User: Here is the target, acyl carrier protein phosphodiesterase: MNFLAHLHIAHHCQSSLLGNLLGDFVKGDPTEQYPQSLVQGIRLHRWVDAYTDSHPVMKAAKSLFPSQQQRFAPIALDLFWDHCLVNTWSNWHAEPLGQFLTHAQQGIAEESTSALPERFVRVNRAMWQGEWLASYAELANIRYALSKMAQRSPRMQPLAYSAQGLEDNYTELQALFAVLYPDVLEKAKRRSL
And here is the starting design, a 63-residue minibinder: QEEFSDEELFELAMLRKFKKRLRREFKNDGDFDPEEYEALMQELRFTLAGFGDDDDFDDDDDF

Backbone model:
Amino acid sequence: MNFLAHLHIAHHCQSSLLGNLLGDFVKGDPTEQYPQSLVQGIRLHRWVDAYTDSHPVMKAAKSLFPSQQQRFAPIALDLFWDHCLVNTWSNWHAEPLGQFLTHAQQGIAEESTSALPERFVRVNRAMWQGEWLASYAELANIRYALSKMAQRSPRMQPLAYSAQGLEDNYTELQALFAVLYPDVLEKAKRRSL
Amino acid sequence: QEEFSDEELFELAMLRKFKKRLRREFKNDGDFDPEEYEALMQELRFTLAGFGDDDDFDDDDDF
């Protein structure tokens, strides 16, 4: 799951939106570094990613890619799940996406502390100013992002190829999201209770 | 570069997530070739070091 899905799952679970964005930016055990609400949000983020990665749907989705790409496909799929969420948004949430994002941005700003990791502060600012979450409605933006990451190293080249795998398998992957996402929402909610 | 573009900061975030996922896959998948794993992890460490991110990241929860 990527940023939008983590925000939506956080809202669904009545968890800290800020804590759920911090999940990839906080090293080690957050318990003594942050307020309890942020700690619970970081833990929910980590749980969602671990649950998704081991999900039977994720195994089915990976199998649609050539074998040499399958280790890289989950990165492409993280972006693709957010794409599916954007394009089917009204199935999952009553507020229009733009209104949800406006409220989420405001809530994150109100929750923010002076002790946040510098790289998170920069990424968070860029994400909202660049409107990244809404931009995933366009599959071309996902392809571009994967191609840029692939240019970092020859060994990362399968990331660019996995963008083609999203296009080649679009309808089946979208159907897999429709199975995956309600299960993730339910299990995340039950865990938060 | 000391200053990274917004696009490069997004790449950093995604590469961190990829590293965590590979570590999790290696722990959970008995068929993951250890030589393939070490090669990918070494490449990710080199790429992340280019962003100034040389800390090992093991907070994917032992939960």
How does it sit?

Advisor: The structures and all shifts in binding discussed here come from computation, with nothing measured. The binder uses two helices, followed by an acidic tail. On its first helix, F10, M14 and F18 cover a largely hydrophobic stretch of the target that includes W132, M149, L79 and I75. The binder's K17, K20, R21 and R24 face an acidic patch formed by target D24, D49, D53 and D78. Its second helix runs along target R152, S153, R155 and M156.

User: What does F63→W do?

Advisor: It is predicted to be harmless. This residue ends the binder's tail, where phenylalanine only grazes target R43 and tryptophan finds no lasting partner. The starting design remains the current lead.

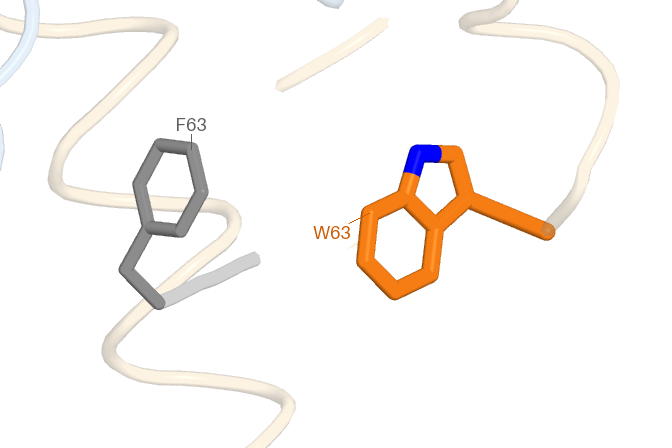
F63→W, with the old binder laid onto the new pose; close-ups show the old side chain gray, the new one orange and target residues blue, though none is near enough to draw here. Only one of the repeated predictions is pictured each time, with dashes for its possible hydrogen bonds; the discussion ignores those that don't recur across predictions.

User: And E2→L?

Advisor: There is no predicted gain or loss, so it is not kept. Near the binder's N-terminus, glutamate just brushes target R122. The mutant hydrogen-bonds to R122 through its backbone, an interaction that needs no particular side chain.

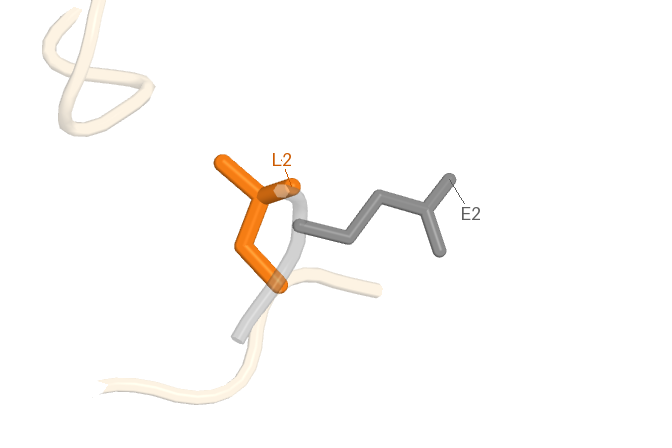
E2→L, with no target residue near enough to draw.

User: What about F18→K/D29→E/F63→V?

Advisor: That is a large predicted loss, and it is set aside. No reliable pose emerges, so the new contacts are unknown. Previously, binder F18 lay against target F72, I75 and M156, and binder D29 paired with target R71. Putting a charge into that hydrophobic patch is the likeliest cause, though the changes cannot be separated.

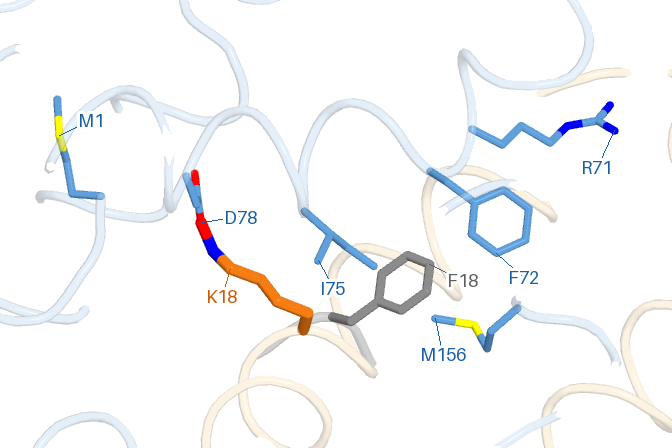
F18→K, with target residues including F72, I75 and M156.

User: How does L9→V fare?

Advisor: It is neutral in silico, leaving the current lead unchanged. On the first helix, leucine touches target R122 and V123, whereas the shorter valine touches R119 and V123. Binder D6 gains a salt bridge to target R122 while binder E7 loses target Y144, so the small rearrangements may cancel.

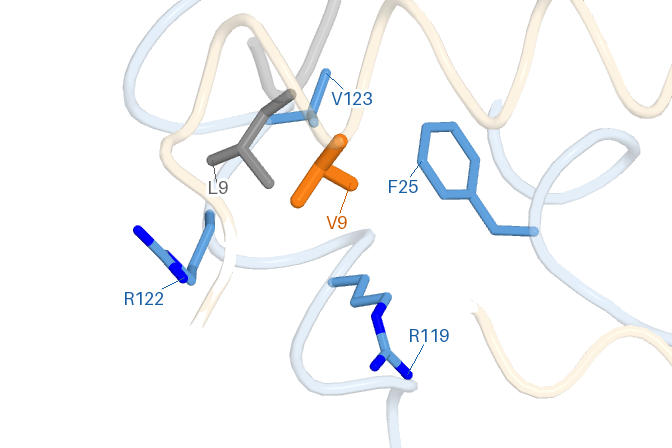
L9→V, with target F25, R119, R122 and V123.

User: What happens with K17→R?

Advisor: This mutant is predicted to bind better and becomes the current lead. Lysine, midway along the first helix, forms salt bridges with target D24 and D49. Arginine keeps those, adds target D78 and hydrogen-bonds to the backbone of target M1. Its longer reach and broad guanidinium group probably let it serve more of the acidic cluster at once.

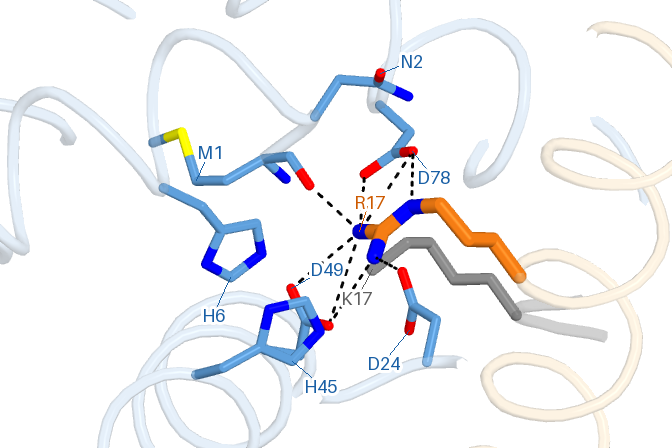
K17→R, with target residues including M1, D24, D49 and D78.

User: What about E3→D/D53→L/D61→N?

Advisor: Together they are predicted to be harmless, and none is kept. All lie in the binder's terminal loops. Position 3 loses a faint touch on target R122, position 61 has no consistent partner either way, and position 53 trades a glancing contact with target R119 for one against target F25. That added hydrophobic contact brings no evident net benefit.

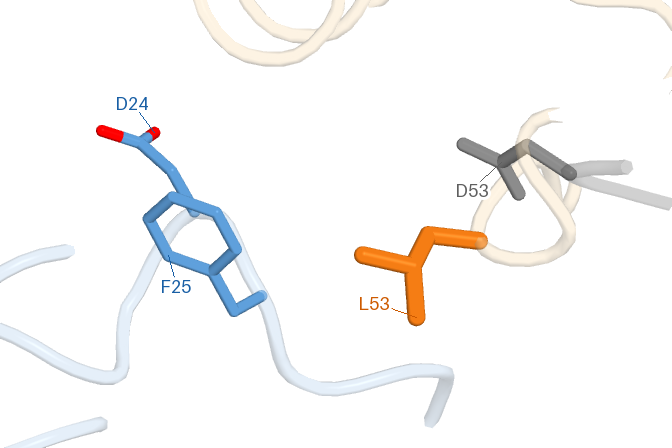
D53→L, with target D24 and F25 and the old binder laid onto the new pose.

User: And F63→W, now alongside R17?

Advisor: The mutant neither outperforms nor underperforms the current lead in silico, and is left behind. Phenylalanine here rests against target D29, and tryptophan against target G28. The shifting partners suggest a tail with no fixed seat.

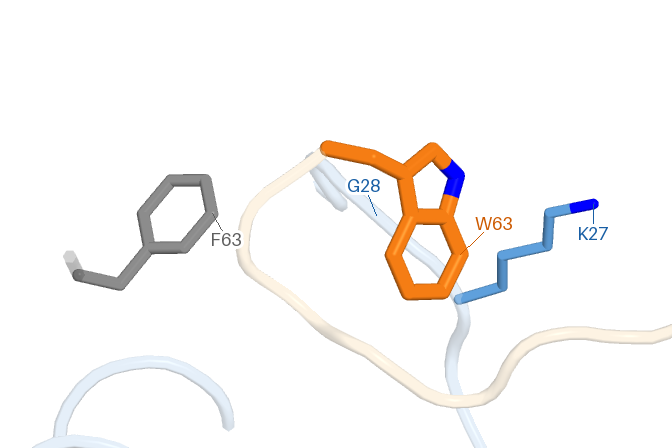
F63→W, with target K27 and G28 and the old binder laid onto the new pose.

User: What does M14→Y do?

Advisor: It is predicted to be very harmful and is dropped. The binder's methionine fits among target N2, F3, L79 and M149. Tyrosine adds hydrogen bonds to target N2 and Y136 but loses F3, while binder L15 and F18 lose target M149 and L159, respectively. A bulky, rigid ring probably fits poorly where a flexible chain could adapt.

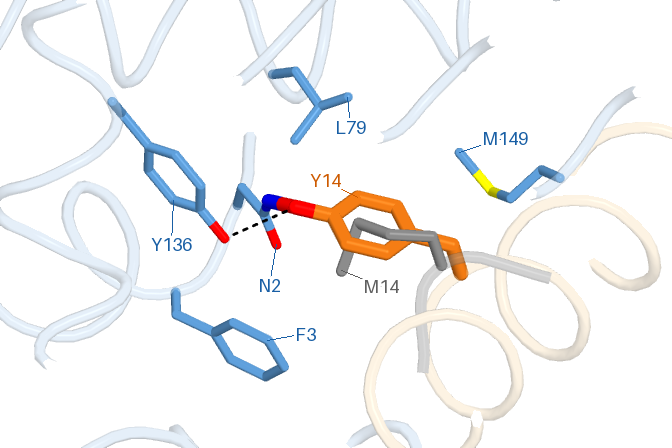
M14→Y, with target N2, F3, L79, Y136 and M149.

User: How about R17→Q/K20→D/F32→V?

Advisor: This mutant underperforms in silico, so the current lead stands. Binder Q17 hydrogen-bonds to target N2 and D24 but cannot form arginine's salt bridges. Binder D20 pairs with target K27, yet puts a negative charge beside target D24, which lysine had attracted. Position 32 touches target R71 either way. Losing positive charge at the acidic patch plausibly explains the result, though no single change is isolated.

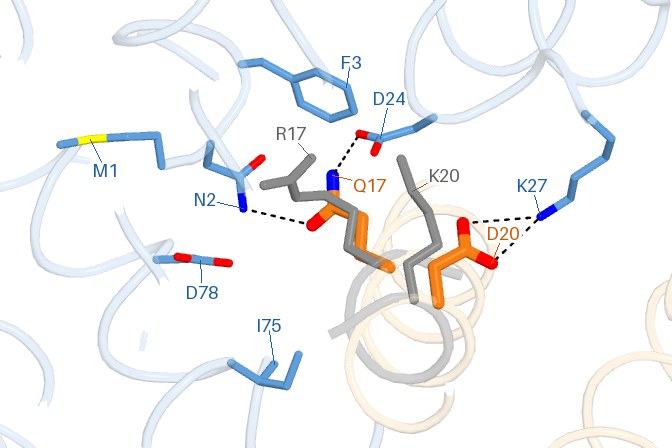
R17→Q/K20→D, with target residues including N2, D24, K27 and D78.

User: And K20→A?

Advisor: It is predicted to be harmless, though not adopted. The binder's lysine has a salt bridge to target D24 and a hydrogen bond to the backbone of target G23, and alanine retains neither. These seem dispensable, perhaps because binder R17 already engages that aspartate.

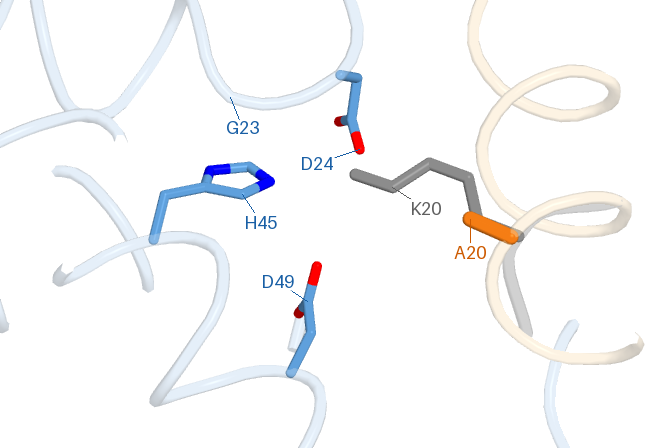
K20→A, with target G23, D24, H45 and D49.

User: What comes of Q1→I/L9→V/R17→Q?

Advisor: A predicted loss, so none carries forward. Binder I1 makes fuller contact than glutamine did, lying against target E118, R119 and R122, while V9 gives up target A126. Binder Q17 hydrogen-bonds to target D24 but forfeits the salt bridges. Since L9→V was neutral earlier and both mutants with Q17 fall behind, losing arginine is the main suspect.

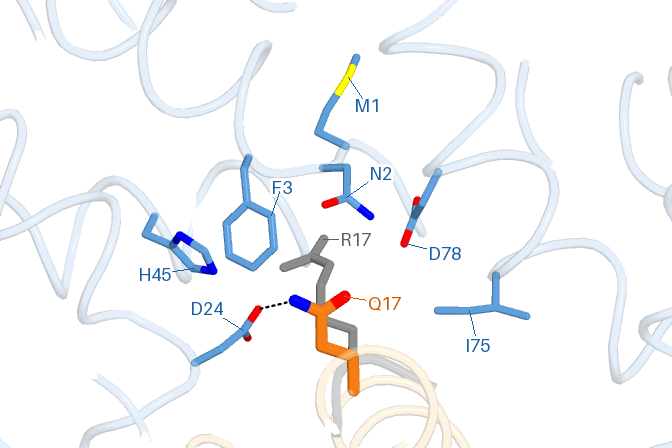
R17→Q, with target residues including M1, D24 and D78.

User: What about L22→E?

Advisor: It is predicted to bind much worse and is discarded. Leucine, late in the first helix, hardly reaches target R71, while glutamate forms a salt bridge with it. However, binder F18 loses target M156 and L159. The contacts don't fully explain so large a drop; leucine may help support the binder's own fold.

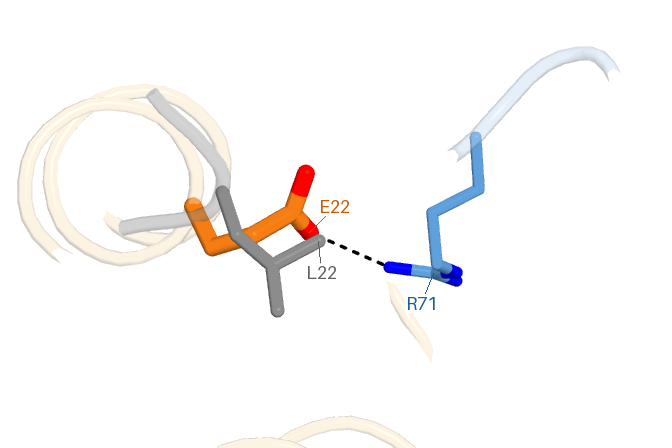
L22→E, with target R71.

User: How does R21→Y/E43→D/F51→Y do?

Advisor: It is a predicted gain, and this mutant becomes the current lead. Binder R21 had salt bridges to target D53 and D78; tyrosine instead lies against target P74 and I75 and hydrogen-bonds to D78, which suits a spot that is partly nonpolar and partly acidic. On the second helix, binder D43 keeps the hydrogen bond to target S153 and adds a salt bridge to R155. Binder Y51 stays against target R152 and now hydrogen-bonds to it too. Any of these changes could contribute.

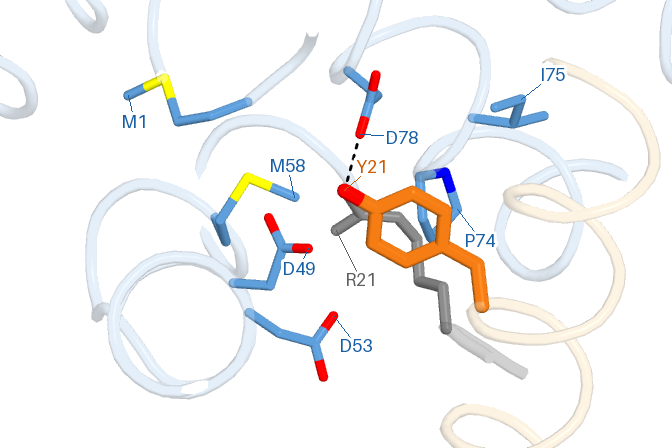
R21→Y, with target residues including D53, P74, I75 and D78.

User: And A13→I/E25→R/L40→K?

Advisor: The combination is predicted to be harmful and is not kept. The pose shifts, with binder I13 meeting target D24 and F25 where alanine touched F3. Binder R25 replaces a salt bridge to target K62 with like charges near K59 and K62. Binder K40 leaves target F72 and R155 for R71. Crowding, repulsion and lost hydrophobic contact are all plausible causes.

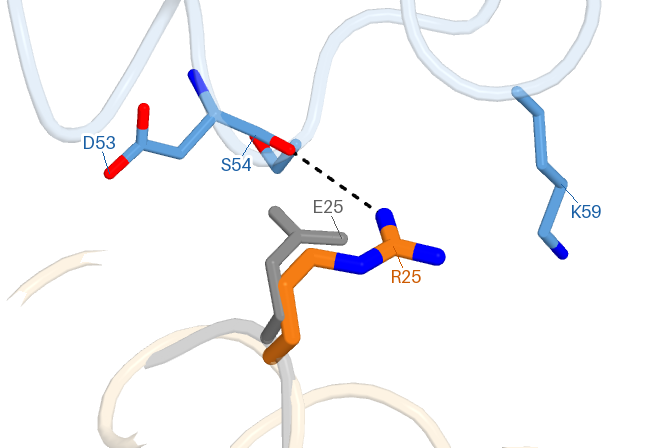
E25→R, with target D53, S54 and K59 and the old binder laid onto the new pose.

User: What does F63→W do in this background?

Advisor: Again it is neutral in silico and goes no further. Either ring at the binder's tip leans on target R46, so the larger one appears to offer nothing extra.

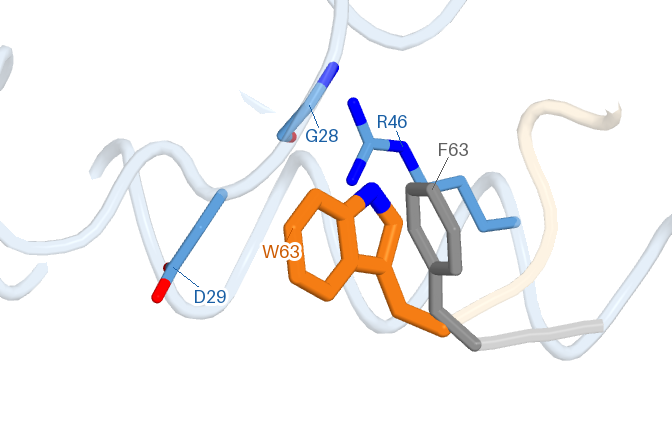
F63→W, with target G28, D29 and R46.

User: What about D6→S/F18→L/F57→W?

Advisor: This mutant is predicted to bind about as well as the current lead, which stays. Binder position 6 swaps contact with target A126 for a hydrogen bond to W132, and position 57 remains against target K27. Binder L18 keeps target I75 and L159 but loses F72 and M149, while binder L22 picks up F72. Given the earlier mutant with lysine, position 18 may need hydrophobicity more than an aromatic ring.

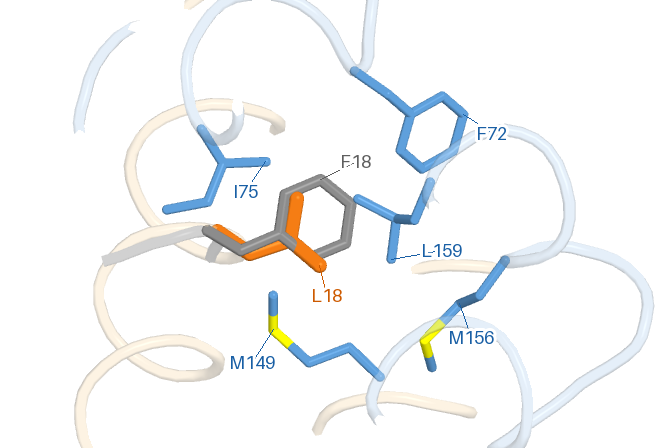
F18→L, with target F72, I75, M149, M156 and L159.

User: And M14→Q?

Advisor: It is predicted to be harmless, without displacing the current lead. The binder's glutamine keeps target M149 and hydrogen-bonds to target N2, though it loses F3 and L79. Glutamine resembles methionine in size and flexibility, so, set beside tyrosine, it suggests that shape matters more here than polarity.

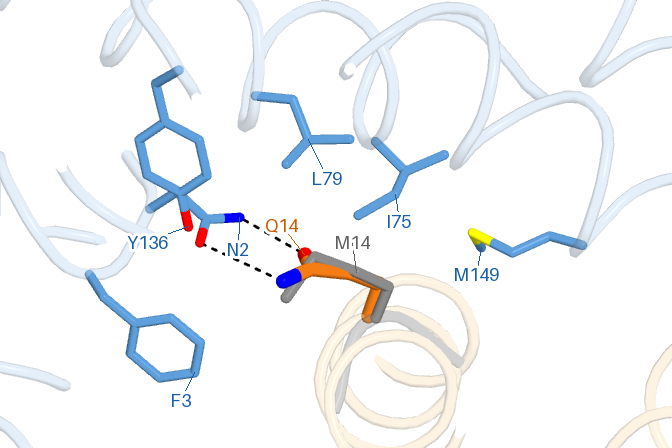
M14→Q, with target residues including N2, F3, L79 and M149.

User: Which design comes out best overall?

Advisor: The one carrying K17→R/R21→Y/E43→D/F51→Y, which is predicted to bind far better than the start, with a confidently modelled interface: QEEFSDEELFELAMLRRFKKYLRREFKNDGDFDPEEYEALMQDLRFTLAGYGDDDDFDDDDDF

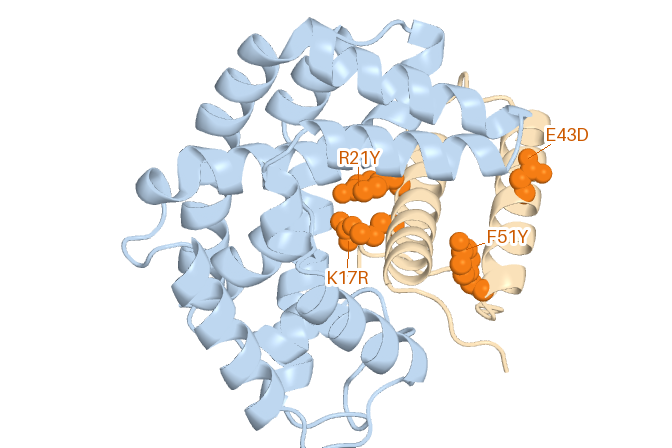
The whole final complex, with the target pale blue, the binder pale orange and side chains that differ from the start as orange spheres.

User: So what does this target want from a binder?

Advisor: The predictions favor arginine at binder position 17, reaching target D24, D49 and D78; this is the only gain traced to a single change. Around it they favor a slim, flexible side chain at 14, methionine or glutamine, and a hydrophobic one at 18, phenylalanine or leucine. Binder F10 sits against target W132, Y136 and A145, though it is never varied.

Binder Y21, D43 and Y51 are favored as a set, with the tyrosines combining ring contact and hydrogen bonding at target D78 and R152, and the aspartate pairing with target R155. Keeping binder L22 is favored, as is, less certainly, keeping A13, E25 and L40 together. Binder positions 2, 9 and 63 tolerate the single changes tried, and 20 tolerates alanine.

The predictions disfavor tyrosine at binder position 14 and glutamate at 22, even though both add polar contacts. On the weaker evidence of combined changes, they also argue against removing the charge at 17, putting one at 18, or placing like charges next to target D24 or K62.